# Designing a minibinder against an Anaplasma oxidoreductase domain protein

The target is the molybdopterin oxidoreductase domain-containing protein from Anaplasma phagocytophilum.

Target sequence: MIEAADFCLLINADLRVDAPIINARVRKQYLERGMRIASIGCNFSYNYQVDHLGDDMALLGEICNGDHEICKALMAAEHPMIILGQDAIVGDKGHAVLMNVLRIARKFNIVRDGWNGFNVLHKAAARVGDLYIGFIP

Starting binder sequence: SFKEELISEYVEKFKEKGLDVSKEQLLNFFKEDEYYDEMDYDEIKFILPALLRMMANGFKFDLN

Predicted starting complex, target first:
């Protein structure tokens, strides 16, 4: 699934710490296929190129409205994906974050017939390697 | 409304997965969203299965 993606949006997801096998798969897809990677939330250091868009979850609203520079790339992507960090949805603003991420997923065809690129990192599942939720019905 | 009826129908699907989610909790989750009045039927049909799958896999939300 990651190996078919051409755009990956990380939302408060620390792949190096929480999901190292997923991190290796994302890095491989960047290096071998040129997958574009962008991040929102904490600016984590990666050993491959990740375009950090900012720390503020209000950026999710801008993307929902089509008011962000990455919106064209997201719409043009054939296999876009989201990796949402579990910690983004458990706080006081977690409801708004989750709803906006789902709106992005719908607006940019991240979930459709033949493709489901919506992923939420579960920290317990990430300890066992490449398990993530969102691709499984 | 059609929106509330669709949301309410999903309560049984949560029960089938062993999740303790009341009708009131699920309705309030949607109604507390800033854009609930603008949500159409298709958007709710998109969101409900996603919530069910996430909760069935152990993610917790503040559903009130």

Every structure and every effect on binding described here is computed, not measured.

## The binder's third helix and flanking loops

Binder Arg53 lies against target Gly134 and Ile136, hydrogen bonding to the Gly134 backbone. Would the Arg53Thr mutant outcompete the starting design, our first reference?

Result: Plausibly not; they are predicted to be evenly matched. Thr53 touches target Ile133 instead, suggesting that the hydrogen bond is dispensable. The reference stays.

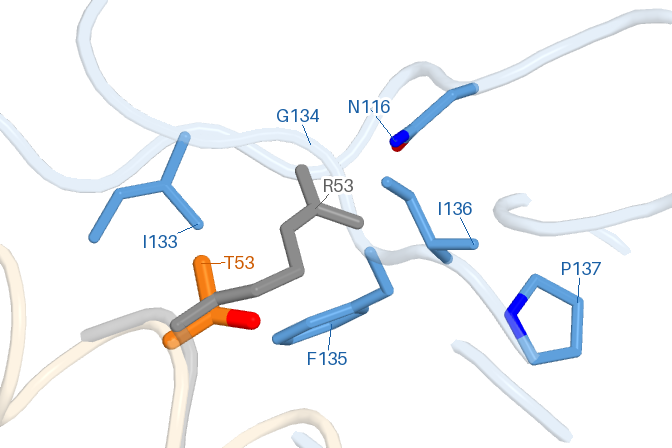
Arg53Thr near target Ile133 to Pro137, with the old side chain gray, the new one orange and target residues blue. The close-ups each come from a single predicted structure, whose polar contacts are dashed; the discussion ignores those that don't recur across predictions.

Does Arg53Gln, a longer neutral replacement beside target Gly134 and Ile136, improve the fit?

Result: No, predicted binding is about the same, and the change is dropped. Gln53 meets target Gly134 and Phe135, while binder Asn57 and Phe59 leave target Ile133, perhaps an even trade.

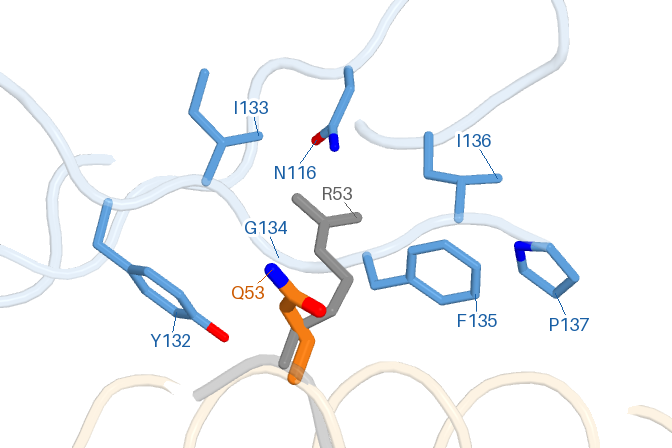
Arg53Gln near target Gly134, Phe135 and Ile136.

Arg53Ala + Phe59Val shortens that same arginine and a loop residue resting on target Gln86, Val120, Leu121, His122 and Ile133. Can this mutant out-bind the reference?

Result: Yes, it is predicted to, and it becomes the reference. Binder Ala53 and Pro49 now meet target Phe135, while Val59 keeps target Val120 and His122. Smaller side chains may let the helix settle against Phe135, though neither change can be credited alone.

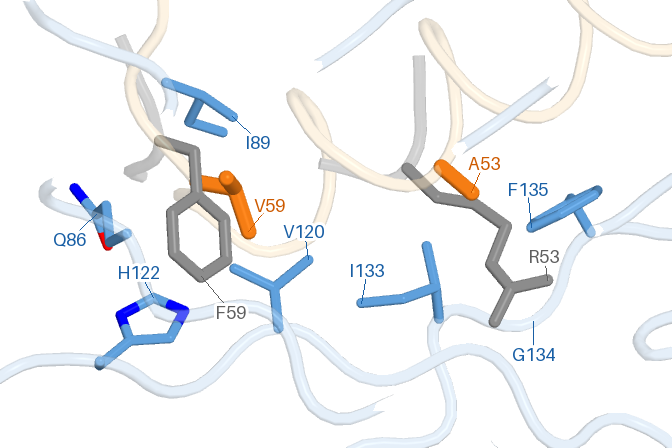
Arg53Ala + Phe59Val with target Val120, His122 and Phe135.

## Along the target helix

Binder Tyr35, in a loop, leans on target Arg103. Could Tyr35Leu cost the binder some grip?

Result: Yes, the modelled grip loosens greatly, so Tyr35 stays. Leu35 touches target Met99 and Arg103, but binder Pro49 leaves target Phe135. A flat aromatic ring may suit arginine's charged group better than leucine does.

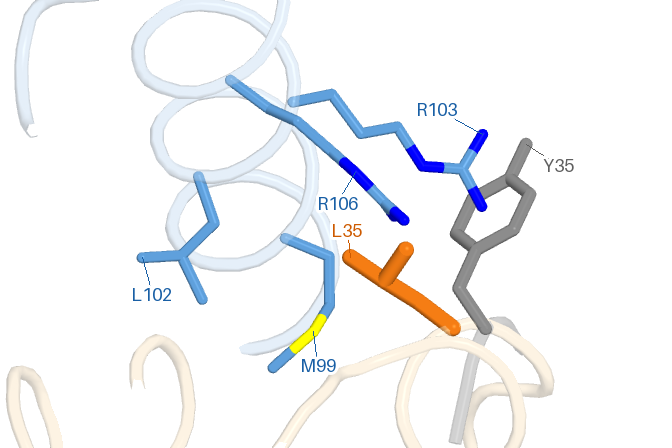
Tyr35Leu near target Met99 and Arg103, with the old binder laid onto the new pose.

In the binder's second helix, Phe29 touches target His95, Leu98 and Met99, and Glu32 touches His95. Binder Asp40 grazes target Arg106, while Phe46, in the third helix, nestles among target Leu102, Ala105, Arg106, Val111, Phe135 and Pro137. Would Phe29Met + Glu32Asp + Asp40Ala + Phe46Asn improve, impair or maintain binding?

Result: It is predicted to impair binding severely and is discarded. The mutant cannot be placed reliably on the target. Losing two aromatic rings is a plausible cause, but the four changes cannot be separated.

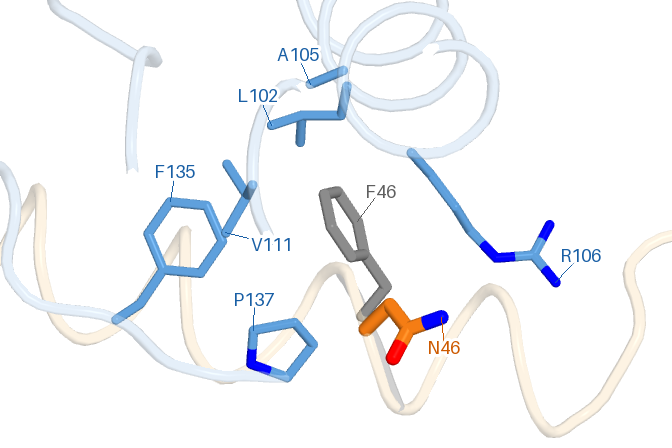
Phe46Asn near target Leu102, Val111 and Phe135, with the mutant laid onto the earlier design's pose.

Phe46Ile alone keeps a hydrophobic side chain in that pocket between target Leu102 and Pro137. What happens to complex formation?

Result: It is predicted to be disfavoured, so Phe46 stays. Ile46 retains target Arg106, Val111 and Phe135 but misses Leu102, Ala105 and Pro137. Isoleucine seems too small to span the pocket.

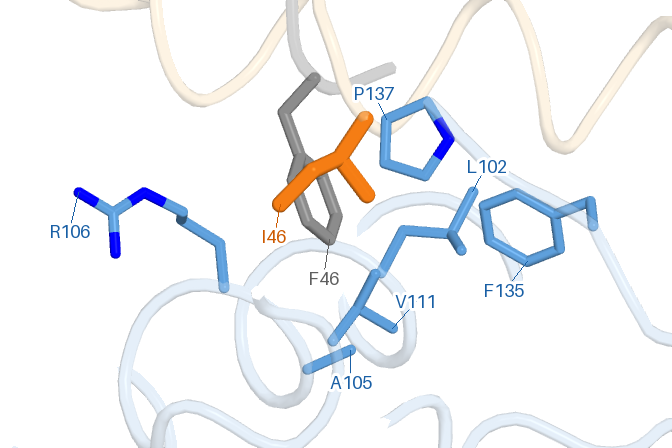
Phe46Ile among target Leu102, Arg106, Val111 and Phe135.

Phe29Asp + Glu32Ala replaces two binder residues touching target His95, including the ring that also covers target Leu98 and Met99. Would this mutant outcompete the reference?

Result: No, it is predicted to lose by a wide margin and is set aside. Both new residues only brush His95. A charged aspartate probably suits the greasy patch poorly, although the alanine may contribute.

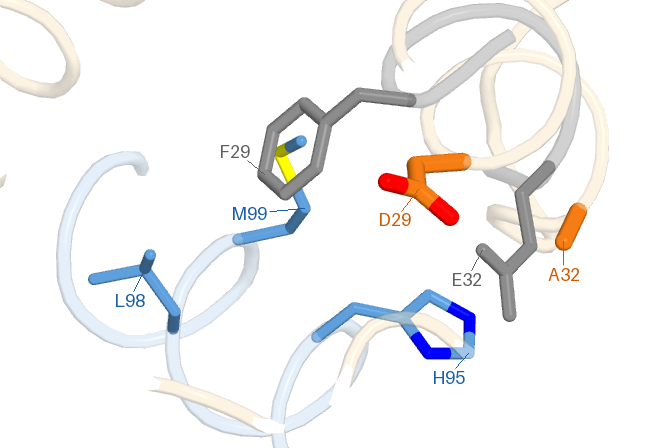
Phe29Asp + Glu32Ala beside target His95, Leu98 and Met99.

In the binder's third helix, Glu43 forms a salt bridge with target Arg103, and Ala50 sits against target Leu102 and Phe135. Does Glu43Asp + Ala50Ser improve complementarity?

Result: No, predicted binding worsens, and neither change is kept. Asp43 pairs with target Arg106 instead, and Ser50 keeps Leu102 but loses Phe135. The cost could lie in the rearranged charges or in placing a hydroxyl among hydrophobic groups.

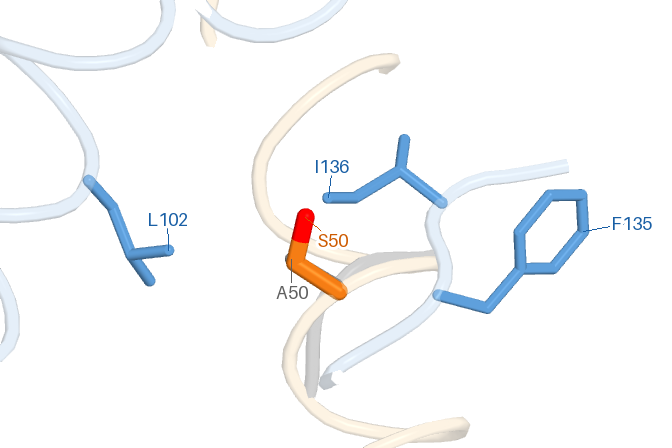
Ala50Ser near target Leu102, Phe135 and Ile136.

## Around the rim of the interface

Binder Phe61, in the terminal loop, rests on target Ile89 and Leu98. Can the Phe61His mutant out-bind the reference?

Result: No, it is predicted to fall far short and is dropped. His61 finds no lasting contact, probably because its polar ring is a poor partner for those hydrocarbon side chains.

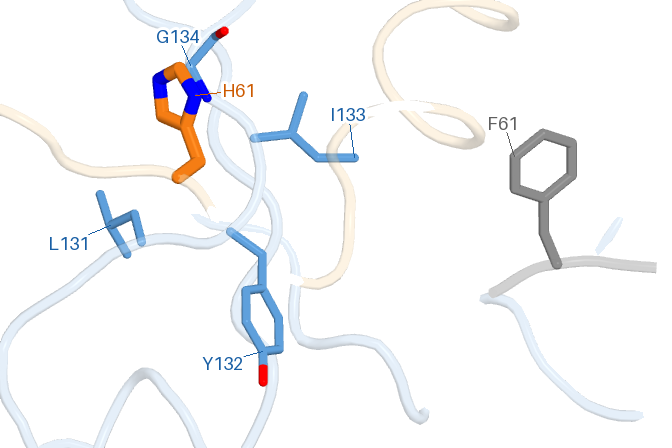
Phe61His with target Leu131 to Gly134, the old binder laid onto the new pose.

Binder Lys45, in the third helix, only skims target Pro137. Could Lys45Ser weaken the grip?

Result: No, the predicted grip stays about as before, and the reference stands. Ser45 makes no persistent contact, suggesting that the lysine contributes little.

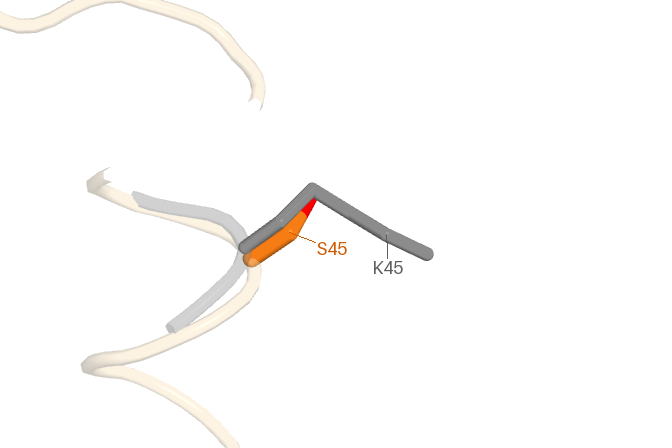
Lys45Ser, with no target residue close enough to draw.

Binder Asp42 grazes target Arg106, and binder Val59 lies on target Val120 and His122. Would Asp42Tyr + Val59Ser improve, impair or maintain binding?

Result: It is expected to maintain binding and is not adopted. Tyr42 still grazes Arg106, and Ser59 brushes target Gln86 and His122. Elsewhere, losses include binder Asp33's salt bridge to target Arg103 and binder Phe46's contact with target Leu102. New contacts with target His95 and Met99 may compensate.

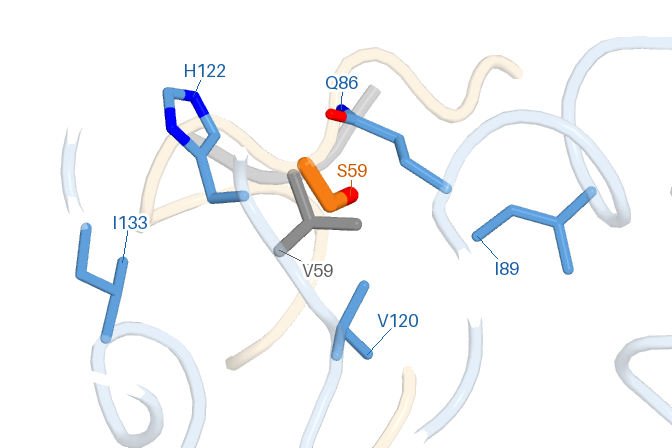
Val59Ser near target Gln86, Val120 and His122.

In the reference, the binder's loop residue Asp33 touches target Met99 and pairs with target Arg103. What does Asp33Glu do to complex formation?

Result: Formation is predicted to be disfavoured, so Asp33 stays. Glu33 touches target His95 and Met99 but loses the salt bridge. The longer side chain may fit less well, though the previous mutant loses that bridge at no net cost, so the bridge may not be the whole explanation.

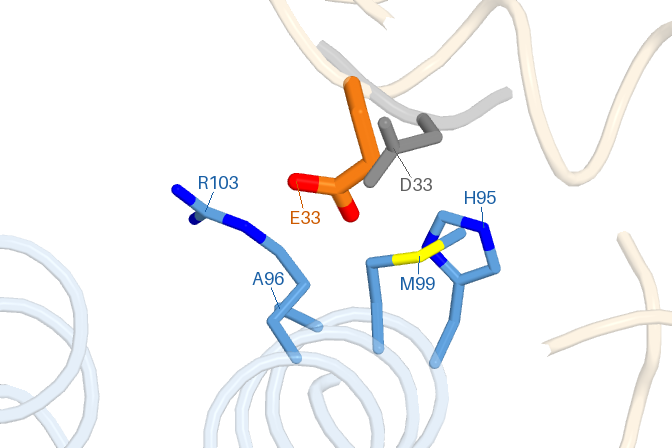
Asp33Glu beside target His95, Met99 and Arg103.

Binder Gly58, in the terminal loop, just reaches target His122. Would Gly58Leu outcompete the reference?

Result: No, it is predicted to lose heavily, and glycine stays. Leu58 meets target Gln86, while binder Phe46 slips off target Leu102. The loop may need glycine's small size or backbone freedom to seat the binder.

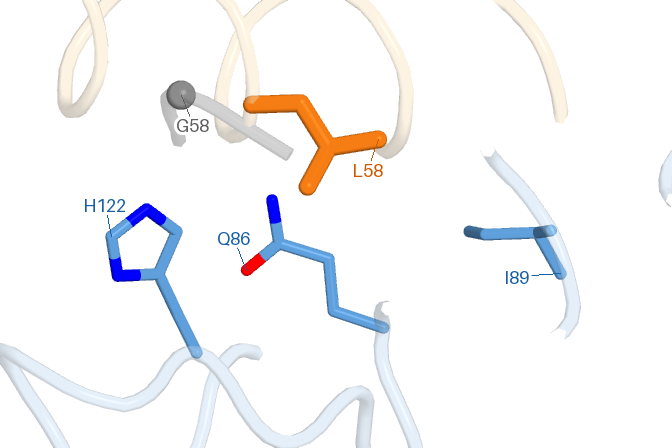
Gly58Leu near target Gln86, Ile89 and His122.

Binder Glu32 lies against target His95. Does reversing its charge with Glu32Arg improve complementarity?

Result: Yes, predicted binding improves, and this mutant becomes the reference. Arg32 touches the same histidine, so the contacts do not explain the gain. Longer-range electrostatics is one possibility.

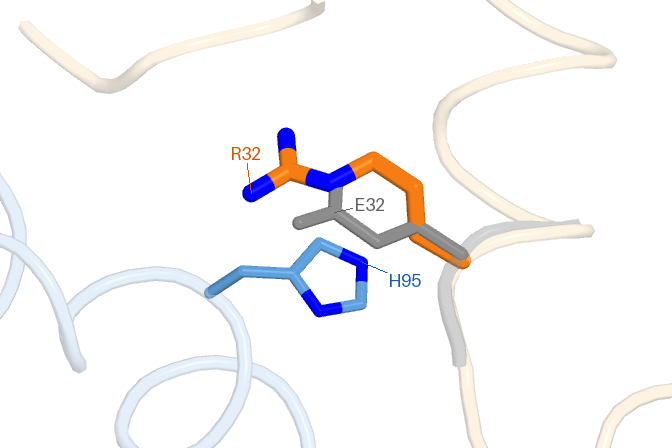
Glu32Arg beside target His95.

## The hydrophobic face around target Leu98 and Pro137

Binder Phe2, in the first helix, and Glu34, in a loop, have no lasting target contacts. Binder Pro49 touches target Pro137, and binder Phe61 covers target Ile89 and Leu98. Can Phe2Glu + Glu34Pro + Pro49Ser + Phe61Ile out-bind the reference?

Result: Yes, it is predicted to, and all four changes enter the reference. Glu2 and Pro34 stay off the target, Ser49 skims target Phe135 to Pro137, and Ile61 keeps Leu98. Binder Glu43 gains contact with target Arg106, and binder Ile47 with target Met99. Removing a helical proline or stiffening the loop might help, but no change is isolated.

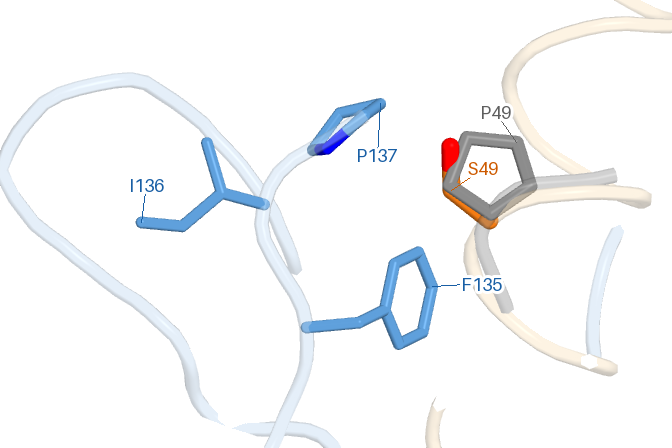
Pro49Ser near target Phe135, Ile136 and Pro137.

Binder Phe46 still fills its pocket, and neighbouring Ile47 rests on target Met99 and Leu102. Could Phe46Ser + Ile47Val cost some grip?

Result: Yes, the modelled grip loosens, and the reference stands. Val47 keeps both partners, but Ser46 only grazes target Arg106, and binder Ala53 leaves target Phe135. The emptied pocket is the likelier cause, consistent with Phe46Ile.

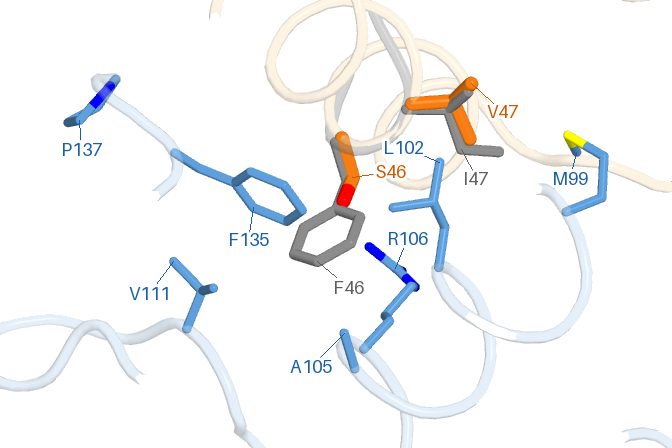
Phe46Ser + Ile47Val among target Met99, Leu102, Arg106 and Phe135.

## The whole interface

The best design carries Phe2Glu + Glu32Arg + Glu34Pro + Pro49Ser + Arg53Ala + Phe59Val + Phe61Ile. It is predicted to bind far better than the starting design, with a confidently modelled interface.

Final binder sequence: SEKEELISEYVEKFKEKGLDVSKEQLLNFFKRDPYYDEMDYDEIKFILSALLAMMANGVKIDLN

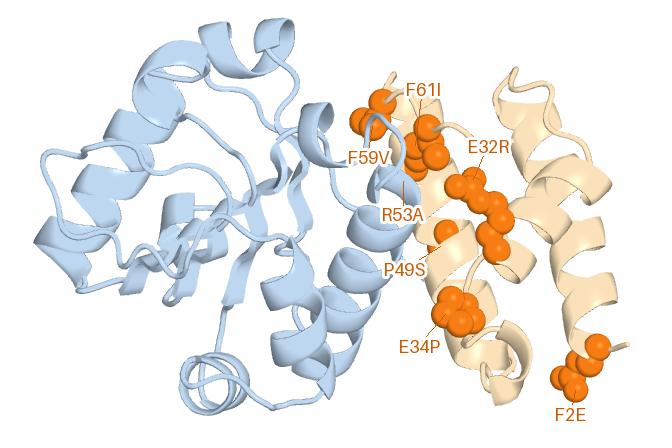
The final complex, with the target pale blue, the binder pale orange and side chains that differ from the start as orange spheres.

The predictions favour hydrophobic cover for target Leu98, Met99, Leu102 and Phe135. On the binder, this means a large ring at Phe46, supported by Phe29, Ile47, Ala50, Met54 and a nonpolar residue at 61. Smaller side chains at 53 and 59 are favoured as a pair. Around this core, the predictions prefer binder Tyr35 and the short acid Asp33 near target Arg103, arginine over glutamate at 32 beside target His95, and glycine at 58.

They argue against shrinking binder Phe46, lengthening Asp33, or placing leucine at 35 or 58 or histidine at 61. Polar replacements at 29 and 50 also look unfavourable, though that evidence comes only from combined changes.